The target was a DUF7352 domain-containing protein from unclassified Caudoviricetes.

Target sequence: MITIWKYTVPVTDSTGFIVKDAKLICVLSAALTPNTDPRKHEIDIWVVVDRSQITEPLTVPIEIRGTGNPLFEVGDFIGTVRDGDFLVWHVFTGADFKGWKVANYG

Starting nanobody, numbered sequentially along its chain: QVQLVQSGGGLVQAGGSLRLSCAASVRKFSLFSFGWYRQAPGKQRELVADINRSGIENYADSGKGRFTISRDNAKNTVYLQMNRLKPEDTAVYYCHAVFVLLRLDSAWGQGTQVTVSS

A model of the two together, with the target as the first chain:
Amino acid sequence: MITIWKYTVPVTDSTGFIVKDAKLICVLSAALTPNTDPRKHEIDIWVVVDRSQITEPLTVPIEIRGTGNPLFEVGDFIGTVRDGDFLVWHVFTGADFKGWKVANYG
Amino acid sequence: QVQLVQSGGGLVQAGGSLRLSCAASVRKFSLFSFGWYRQAPGKQRELVADINRSGIENYADSGKGRFTISRDNAKNTVYLQMNRLKPEDTAVYYCHAVFVLLRLDSAWGQGTQVTVSS
């Protein structure tokens, strides 16, 4: 069964999440996590998974960069999110984690 | 912390029926999705059936037409009704819970042996 799961990561230069108990198919998008505490800066990332296939746990590395900061050691672009009036985050997979923006069935 | 306690397995003759139960010790049970998986010796764990938060059911081909997944949100319990059992259904059966709000959380039950004699 193909479905969409959501992971939440902190806003930091390098972070990630682990996909387990399903097969990762593709990475969809990113958005700022709604939060009642304005000091918490988190990003939601949606992925497509196949629950009928259980693969080894897969670490999905995430790189986050602010506008104007050096851009290196990044993979596929996931999205750009606004964080209030003044902060903008650009979200990527890790440099060695490419090819996941298109559905991968094989 | 999600804890799943399974019951209802055992030995049954071919053509018989069993009902597996999975009791969840969680808050907000209705927001979880559940699945039943099975694993025979030397084989990978495979999906048998799943049921989402809205009650939509899906079945693997191996049990379609014979197996029924259900959930009782009042009792915090998920069931697998297995009819017309075959020796090929012999396996350890596991329930699996998934919660995706705020932070992804998941857990496996302890497993229950189902043995179908010819």

Every structure and every effect on binding described here was predicted by computer, and none was measured.

## Step 1: Val98Ile and Val100Pro

Predicted binding by the Val98Ile, Val100Pro variant trailed that of the starting design. Both swaps lay in CDR3. Neither design could be placed reliably on the target, so contacts offered no explanation. The start was kept.

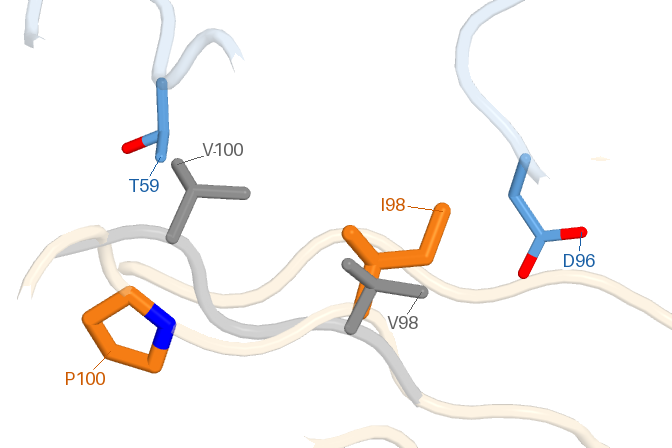
Val98Ile and Val100Pro with target Thr59 and Asp96, the old binder overlaid on the new pose (old side chains gray, new ones orange, target residues blue). Throughout, dashed lines are the polar contacts of just the one model drawn; the text counts only contacts that most of the models share.

## Step 2: Asn58Met and Leu102Glu

Taken together, Asn58Met and Leu102Glu appeared to favor predicted binding. A credible complex emerged, with Met58 in CDR2 resting against target Met1 and the backbone of Glu102 in CDR3 hydrogen-bonded to target Lys6. Either swap could have been responsible, and both were carried forward.

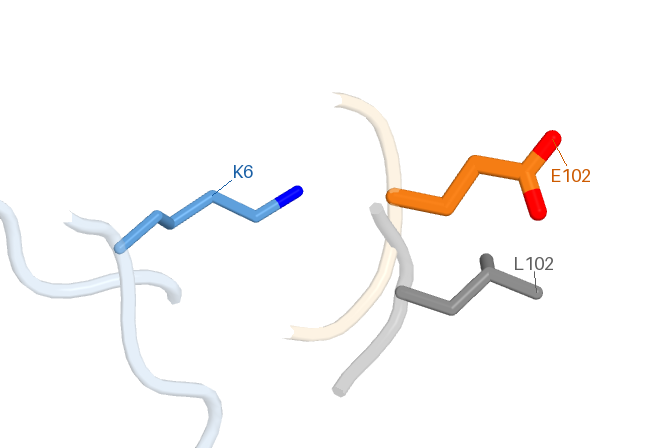
Leu102Glu with target Lys6.

## Step 3: Gly35Ile, Asp50Asn and Val98Ile

Against the best design so far, Gly35Ile, Asp50Asn and Val98Ile likely lost heavily on predicted binding. Asp50 in CDR2 had formed a salt bridge with target Arg51, Gly35 in CDR1 had grazed that arginine, and Val98 had leaned on target Trp5. The variant's placement was uncertain, possibly through lost charge pairing or added bulk, and it was dropped.

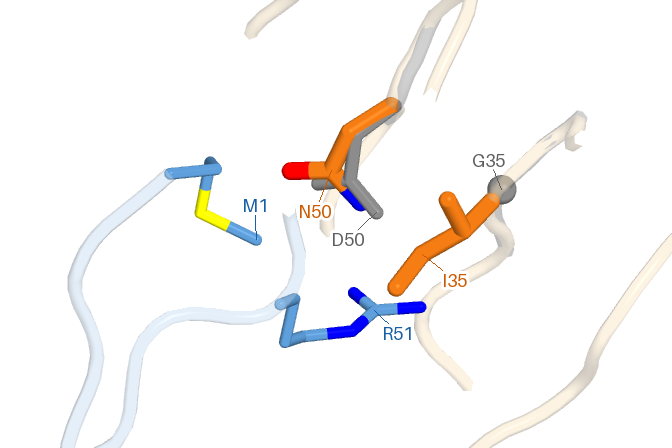
Asp50Asn and Gly35Ile overlaid on the earlier pose, with target Met1 and Arg51.

## Step 4: Val98Trp and Leu104Asp

The predicted binding verdict on Val98Trp with Leu104Asp was much worse. Val98 had met target Trp5, and Leu104 in CDR3 had covered target Trp5 and Tyr7. A far larger side chain and a new charge may have disrupted this hydrophobic packing as it then stood. No dependable pose remained, and neither swap was kept.

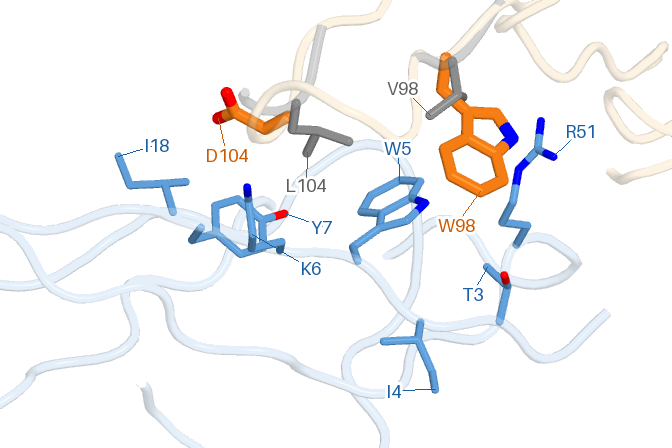
Leu104Asp and Val98Trp overlaid on the earlier pose, with target Trp5, Tyr7 and their neighbors.

## Step 5: Val100Phe, Glu102Arg and Arg103Tyr

Modelled binding by the Val100Phe, Glu102Arg, Arg103Tyr variant fell far behind that of the best design so far. Val100 had touched target Trp5, while Arg103 in CDR3 had lain against target Thr8 and formed a salt bridge with target Glu42. The swaps removed that charge pair and put a positive charge near target Lys6. Either could have unsettled the complex, which lost its definition, and the set was discarded.

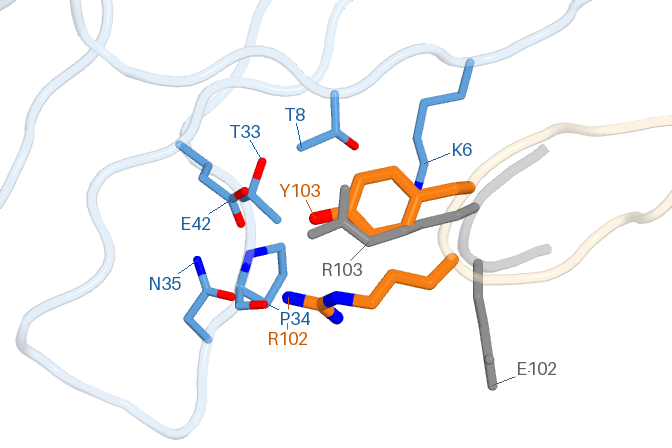
Glu102Arg and Arg103Tyr overlaid on the earlier pose, with target residues including Lys6, Thr8 and Glu42.

## Step 6: Val98Phe and Glu102Asp

As a pair, Val98Phe and Glu102Asp appeared to disfavor predicted binding and were not kept. They enlarged the residue facing target Trp5 and shortened the acid whose backbone had bonded to target Lys6. The variant could not be docked with confidence, so preserving hydrophobicity and charge was evidently not enough.

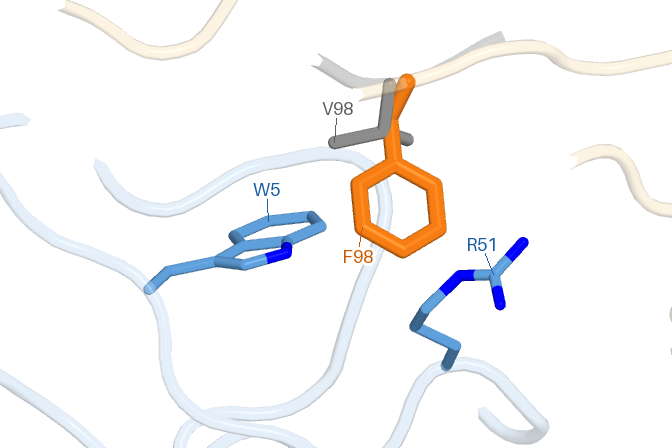
Val98Phe with target Trp5 and Arg51.

## Step 7: Glu102Asn

Against the best design so far, Glu102Asn likely lost by a wide margin on predicted binding and was rejected. No reliable pose survived. Glu102 had bonded to target Lys6 through its backbone, which asparagine could also do, so that contact did not explain the loss. This version of the loop may have depended on glutamate's charge or length.

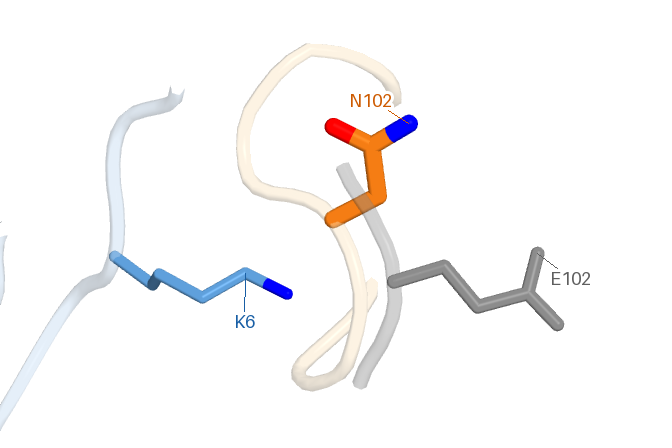
Glu102Asn overlaid on the earlier pose, with target Lys6.

## Step 8: Gly35Asn, Met58Ile and Leu101Asn

The computed verdict on Gly35Asn, Met58Ile and Leu101Asn was much poorer binding. Gly35 had brushed target Arg51, Met58 had met target Met1, and Leu101 in CDR3 had no consistent partner. Crowding at 35 or branching at 58 might have mattered, but the variant's position was too uncertain to tell. It was set aside.

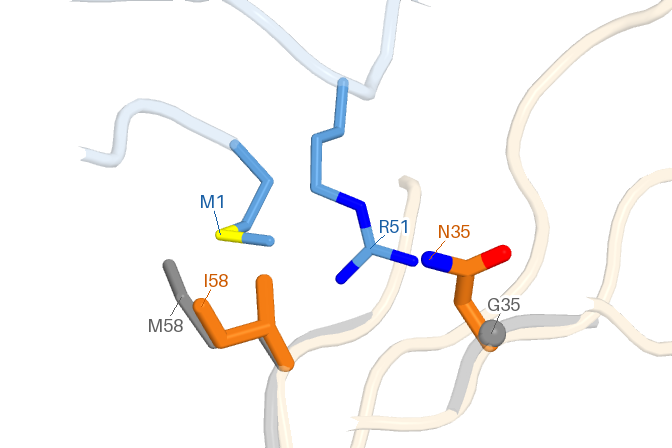
Met58Ile and Gly35Asn overlaid on the earlier pose, with target Met1 and Arg51.

## Step 9: His96Gln and Val100Ile

Expected binding by the His96Gln, Val100Ile variant lagged far behind that of the best design so far. His96 in CDR3 had rested against target Asp21, and Val100 against target Trp5. Losing the ring or adding a carbon may have spoiled a close fit. The variant had no trustworthy pose and was dropped.

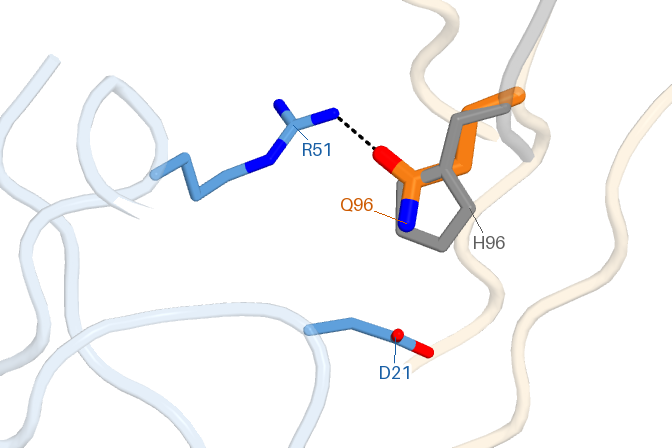
His96Gln with target Asp21 and Arg51.

## Step 10: Leu101Ile, Arg103Gln and Leu104Ile

Taken as a group, Leu101Ile, Arg103Gln and Leu104Ile appeared to weaken predicted binding. Leu101 had no regular contact to lose, but glutamine could not reproduce the salt bridge to target Glu42, and isoleucine reshaped the side chain facing target Trp5 and Tyr7. The docking became unreliable, and none of the swaps was retained.

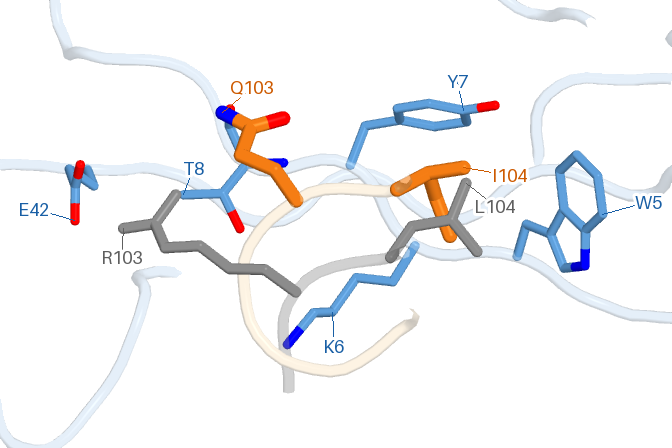
Leu104Ile and Arg103Gln with target Trp5, Lys6, Tyr7, Thr8 and Glu42.

## Step 11: Leu104Glu, Asp105Glu and Ser106Thr

Against the best design so far, Leu104Glu, Asp105Glu and Ser106Thr likely lost badly on modelled binding. Among these CDR3 residues, Asp105 had no stable contact and Ser106 had only skimmed target Asp21. Suspicion therefore fell on charging position 104 while it still covered target Trp5 and Tyr7, although that swap was not isolated. The variant found no convincing pose and was discarded.

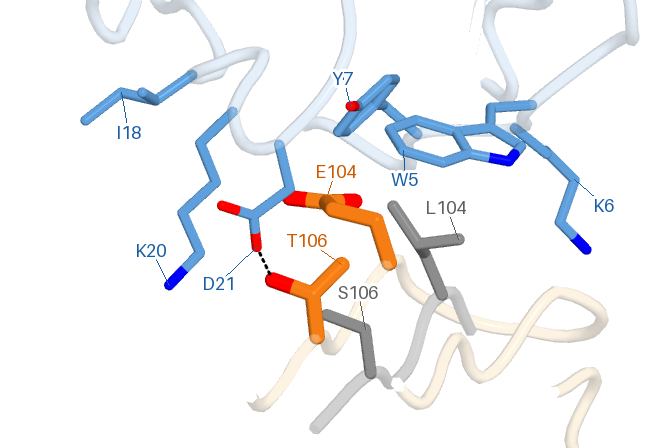
Leu104Glu and Ser106Thr with target residues including Trp5, Tyr7 and Asp21.

## Step 12: Met58Glu, Leu101Asp and Arg103Pro

The predicted binding verdict on Met58Glu, Leu101Asp and Arg103Pro was an improvement, and all three were carried forward. Glu58 still lay against target Met1. Asp101 gained a backbone-to-backbone hydrogen bond with target Lys6, and Pro103 settled against target Trp5 and Tyr7 in place of arginine's contacts with target Thr8 and Glu42.

Elsewhere, framework Leu47 reached target Met1 and Arg51, and Glu102 pressed against target Lys6. His96 lost its packing with target Asp21, and both Val98 and Leu104 lost theirs with target Trp5. CDR3 seemed to have rearranged along the target strand, with the proline ring taking over the aromatic contact.

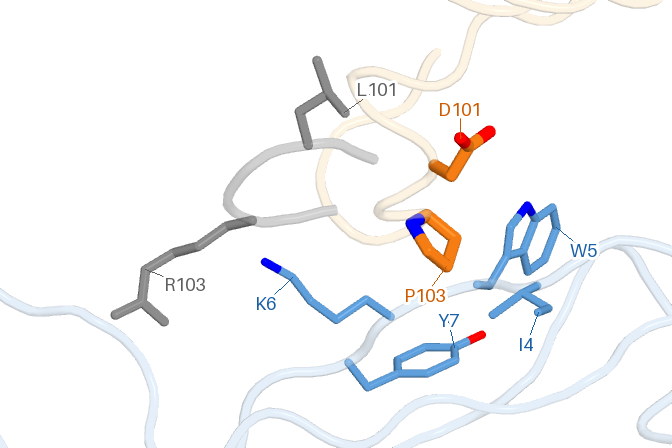
Arg103Pro and Leu101Asp with target Ile4, Trp5, Lys6 and Tyr7, the old binder overlaid on the new pose.

## Step 13: Phe32Leu

Predicted binding by the Phe32Leu variant trailed that of the best design so far, and the phenylalanine stayed. Neither residue at this CDR1 position held a steady target contact. Yet Asp101 lost its bond to target Lys6, Pro103 left target Trp5, and framework Arg45 left target Ile54. Renewed contacts from His96 to target Asp21 and from Val98 to target Trp5 apparently did not compensate. Phe32 may have supported the binding loops indirectly.

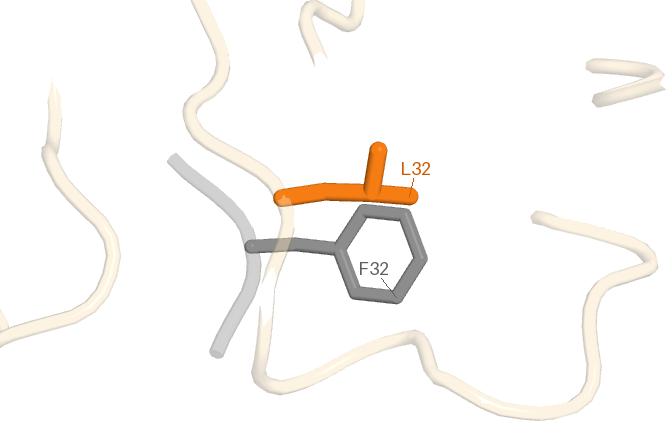
Phe32Leu, with no target residue close enough to be drawn.

## Step 14: Ser33Gly and Asp50Lys

Together, Ser33Gly and Asp50Lys appeared to disfavor predicted binding strongly and were rejected. Ser33 in CDR1 had only grazed target Arg51, whereas Asp50 had formed a salt bridge with it. Lysine would face a like charge there, a plausible reason why no clear pose remained. As in step 3, however, Asp50 was not changed alone.

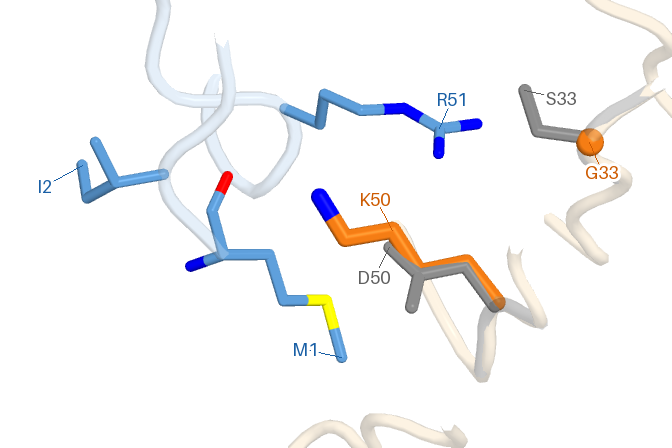
Asp50Lys and Ser33Gly overlaid on the earlier pose, with target Met1, Ile2 and Arg51.

## Step 15: Val100Pro

Against the best design so far, Val100Pro likely won by a wide margin on predicted binding and was adopted. Val100 had by then lost any steady contact, while Pro100 made a backbone-to-backbone hydrogen bond with target Lys6, replacing the one from Asp101. His96 gained hydrogen bonds to target Asp21 and Arg51 and packed against the aspartate. Leu47 lost its packing with target Arg51, as did Glu102 with target Lys6.

Proline has no backbone NH, so the bond presumably used its carbonyl, which the rigid ring may have held in position. The same swap had shown no benefit in step 1, alongside Val98Ile in a different loop sequence.

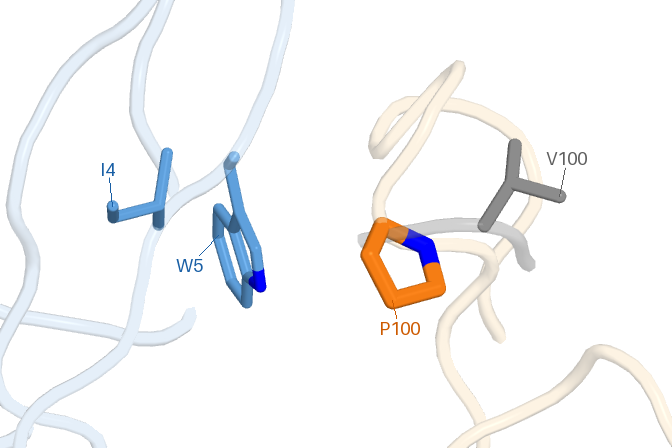
Val100Pro with target Ile4 and Trp5, the old binder overlaid on the new pose.

## Step 16: Ser33Asp, Glu102Asn and Leu104Asp

The computed verdict on Ser33Asp, Glu102Asn and Leu104Asp was better binding, and the set was kept. All three positions stayed peripheral: 33 near target Arg51, 102 near target Lys6, and 104 near target Ile18, Lys20 and now Tyr7. Hydrogen bonds from His96 to target Arg51 and from Ser106 to target Lys20 disappeared, so direct contacts did not explain the gain.

Longer-range attraction between the new aspartates and the target's basic residues may have helped. Glu102Asn and Leu104Asp had both featured in large predicted losses, and were perhaps tolerated now because the prolines had taken over their positions' contacts.

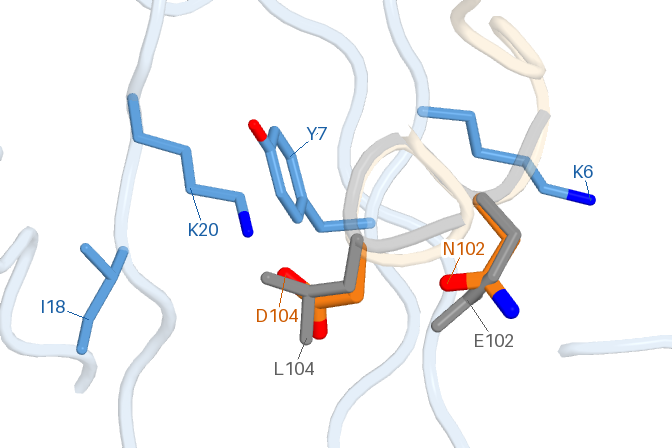
Leu104Asp and Glu102Asn with target Lys6, Tyr7, Ile18 and Lys20.

## Step 17: Tyr59Leu and His96Tyr

Modelled binding by the Tyr59Leu, His96Tyr variant resembled that of the best design so far, which was retained. Position 59 in CDR2 gave up a marginal contact with target Met1. Tyr96 lay against target Asp21 where histidine had made a hydrogen bond, suggesting that ring packing could stand in for that bond.

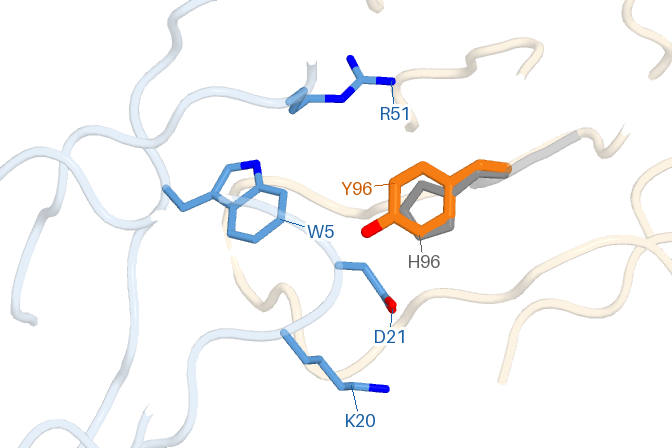
His96Tyr with target Trp5, Lys20, Asp21 and Arg51.

## Step 18: Pro100Tyr

Taken on its own, Pro100Tyr appeared to disfavor predicted binding, so the proline stayed. Tyr100 kept the backbone hydrogen bond with target Lys6, and Asp101 even gained packing and a salt bridge with that lysine. The contacts thus did not account for the decline. Proline's value in this loop may have lain in restraining its shape.

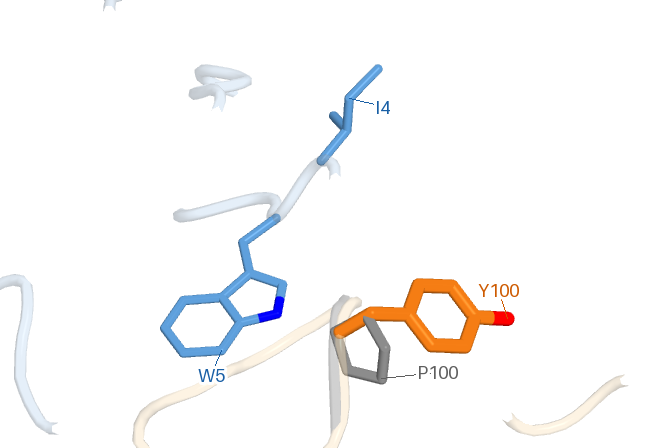
Pro100Tyr with target Ile4 and Trp5.

## Step 19: Phe34Met, Asn102Gly and Pro103Gly

Against the best design so far, Phe34Met, Asn102Gly and Pro103Gly likely lost heavily on predicted binding and were dropped. Position 34 in CDR1 still just reached target Arg51, and 102 still brushed target Lys6. Gly103 exchanged proline's packing on target Trp5 and Tyr7 for a backbone bond with target Lys6, while Ser106 gained a hydrogen bond to target Asp21. Lost aromatic contact and the flexibility of adjacent glycines may have outweighed the new bonds.

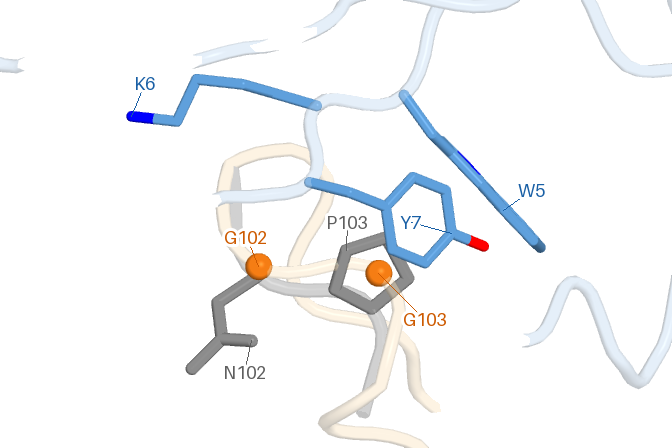
Pro103Gly and Asn102Gly with target Trp5, Lys6 and Tyr7.

## The best design and what the predictions favored

The best design overall came from step 16, with a confidently modelled interface and far better predicted binding than the start. It carried Ser33Asp, Asn58Glu, Val100Pro, Leu101Asp, Leu102Asn, Arg103Pro and Leu104Asp.

Final sequence: QVQLVQSGGGLVQAGGSLRLSCAASVRKFSLFDFGWYRQAPGKQRELVADINRSGIEEYADSGKGRFTISRDNAKNTVYLQMNRLKPEDTAVYYCHAVFPDNPDDSAWGQGTQVTVSS

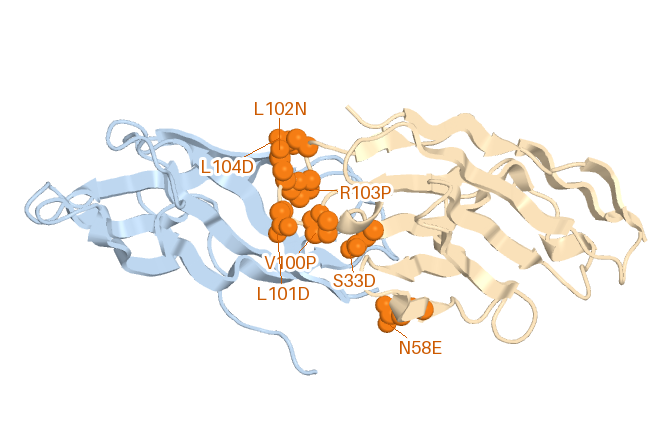
The whole final complex, with the target pale blue, the binder pale orange and side chains that differ from the start as orange spheres.

The predictions favored a restrained CDR3 along the target strand from Trp5 to Tyr7. Pro100 bonded to the backbone of target Lys6, compact Val98 met target Trp5, and Pro103 covered both aromatic rings. Of these, only Pro100 was supported by single swaps.

They also favored an acid at binder position 50 to pair with target Arg51, and a ring at 96, with histidine hydrogen-bonding to target Asp21. At 58, glutamate both packed against target Met1 and bonded to its backbone.

The unchanged framework supplied the rest. Binder Tyr37, Arg45 and Trp108 gathered around target Ile54, with Tyr37 also bonding to the backbone of target Arg51 and Trp108 bonding to and packing against target Asp21. Binder Leu47 rested on target Met1 and Ser52.

The predictions argued against leucine at binder position 32 and tyrosine at 100. Less directly, since these came with other swaps, they disfavored enlarging Gly35 or Val98, removing the acid at 50, and placing glycines at 102 and 103. Asn102 and Asp104 were accommodated only with both prolines present, so a swap's predicted value seemed to depend on the loop around it.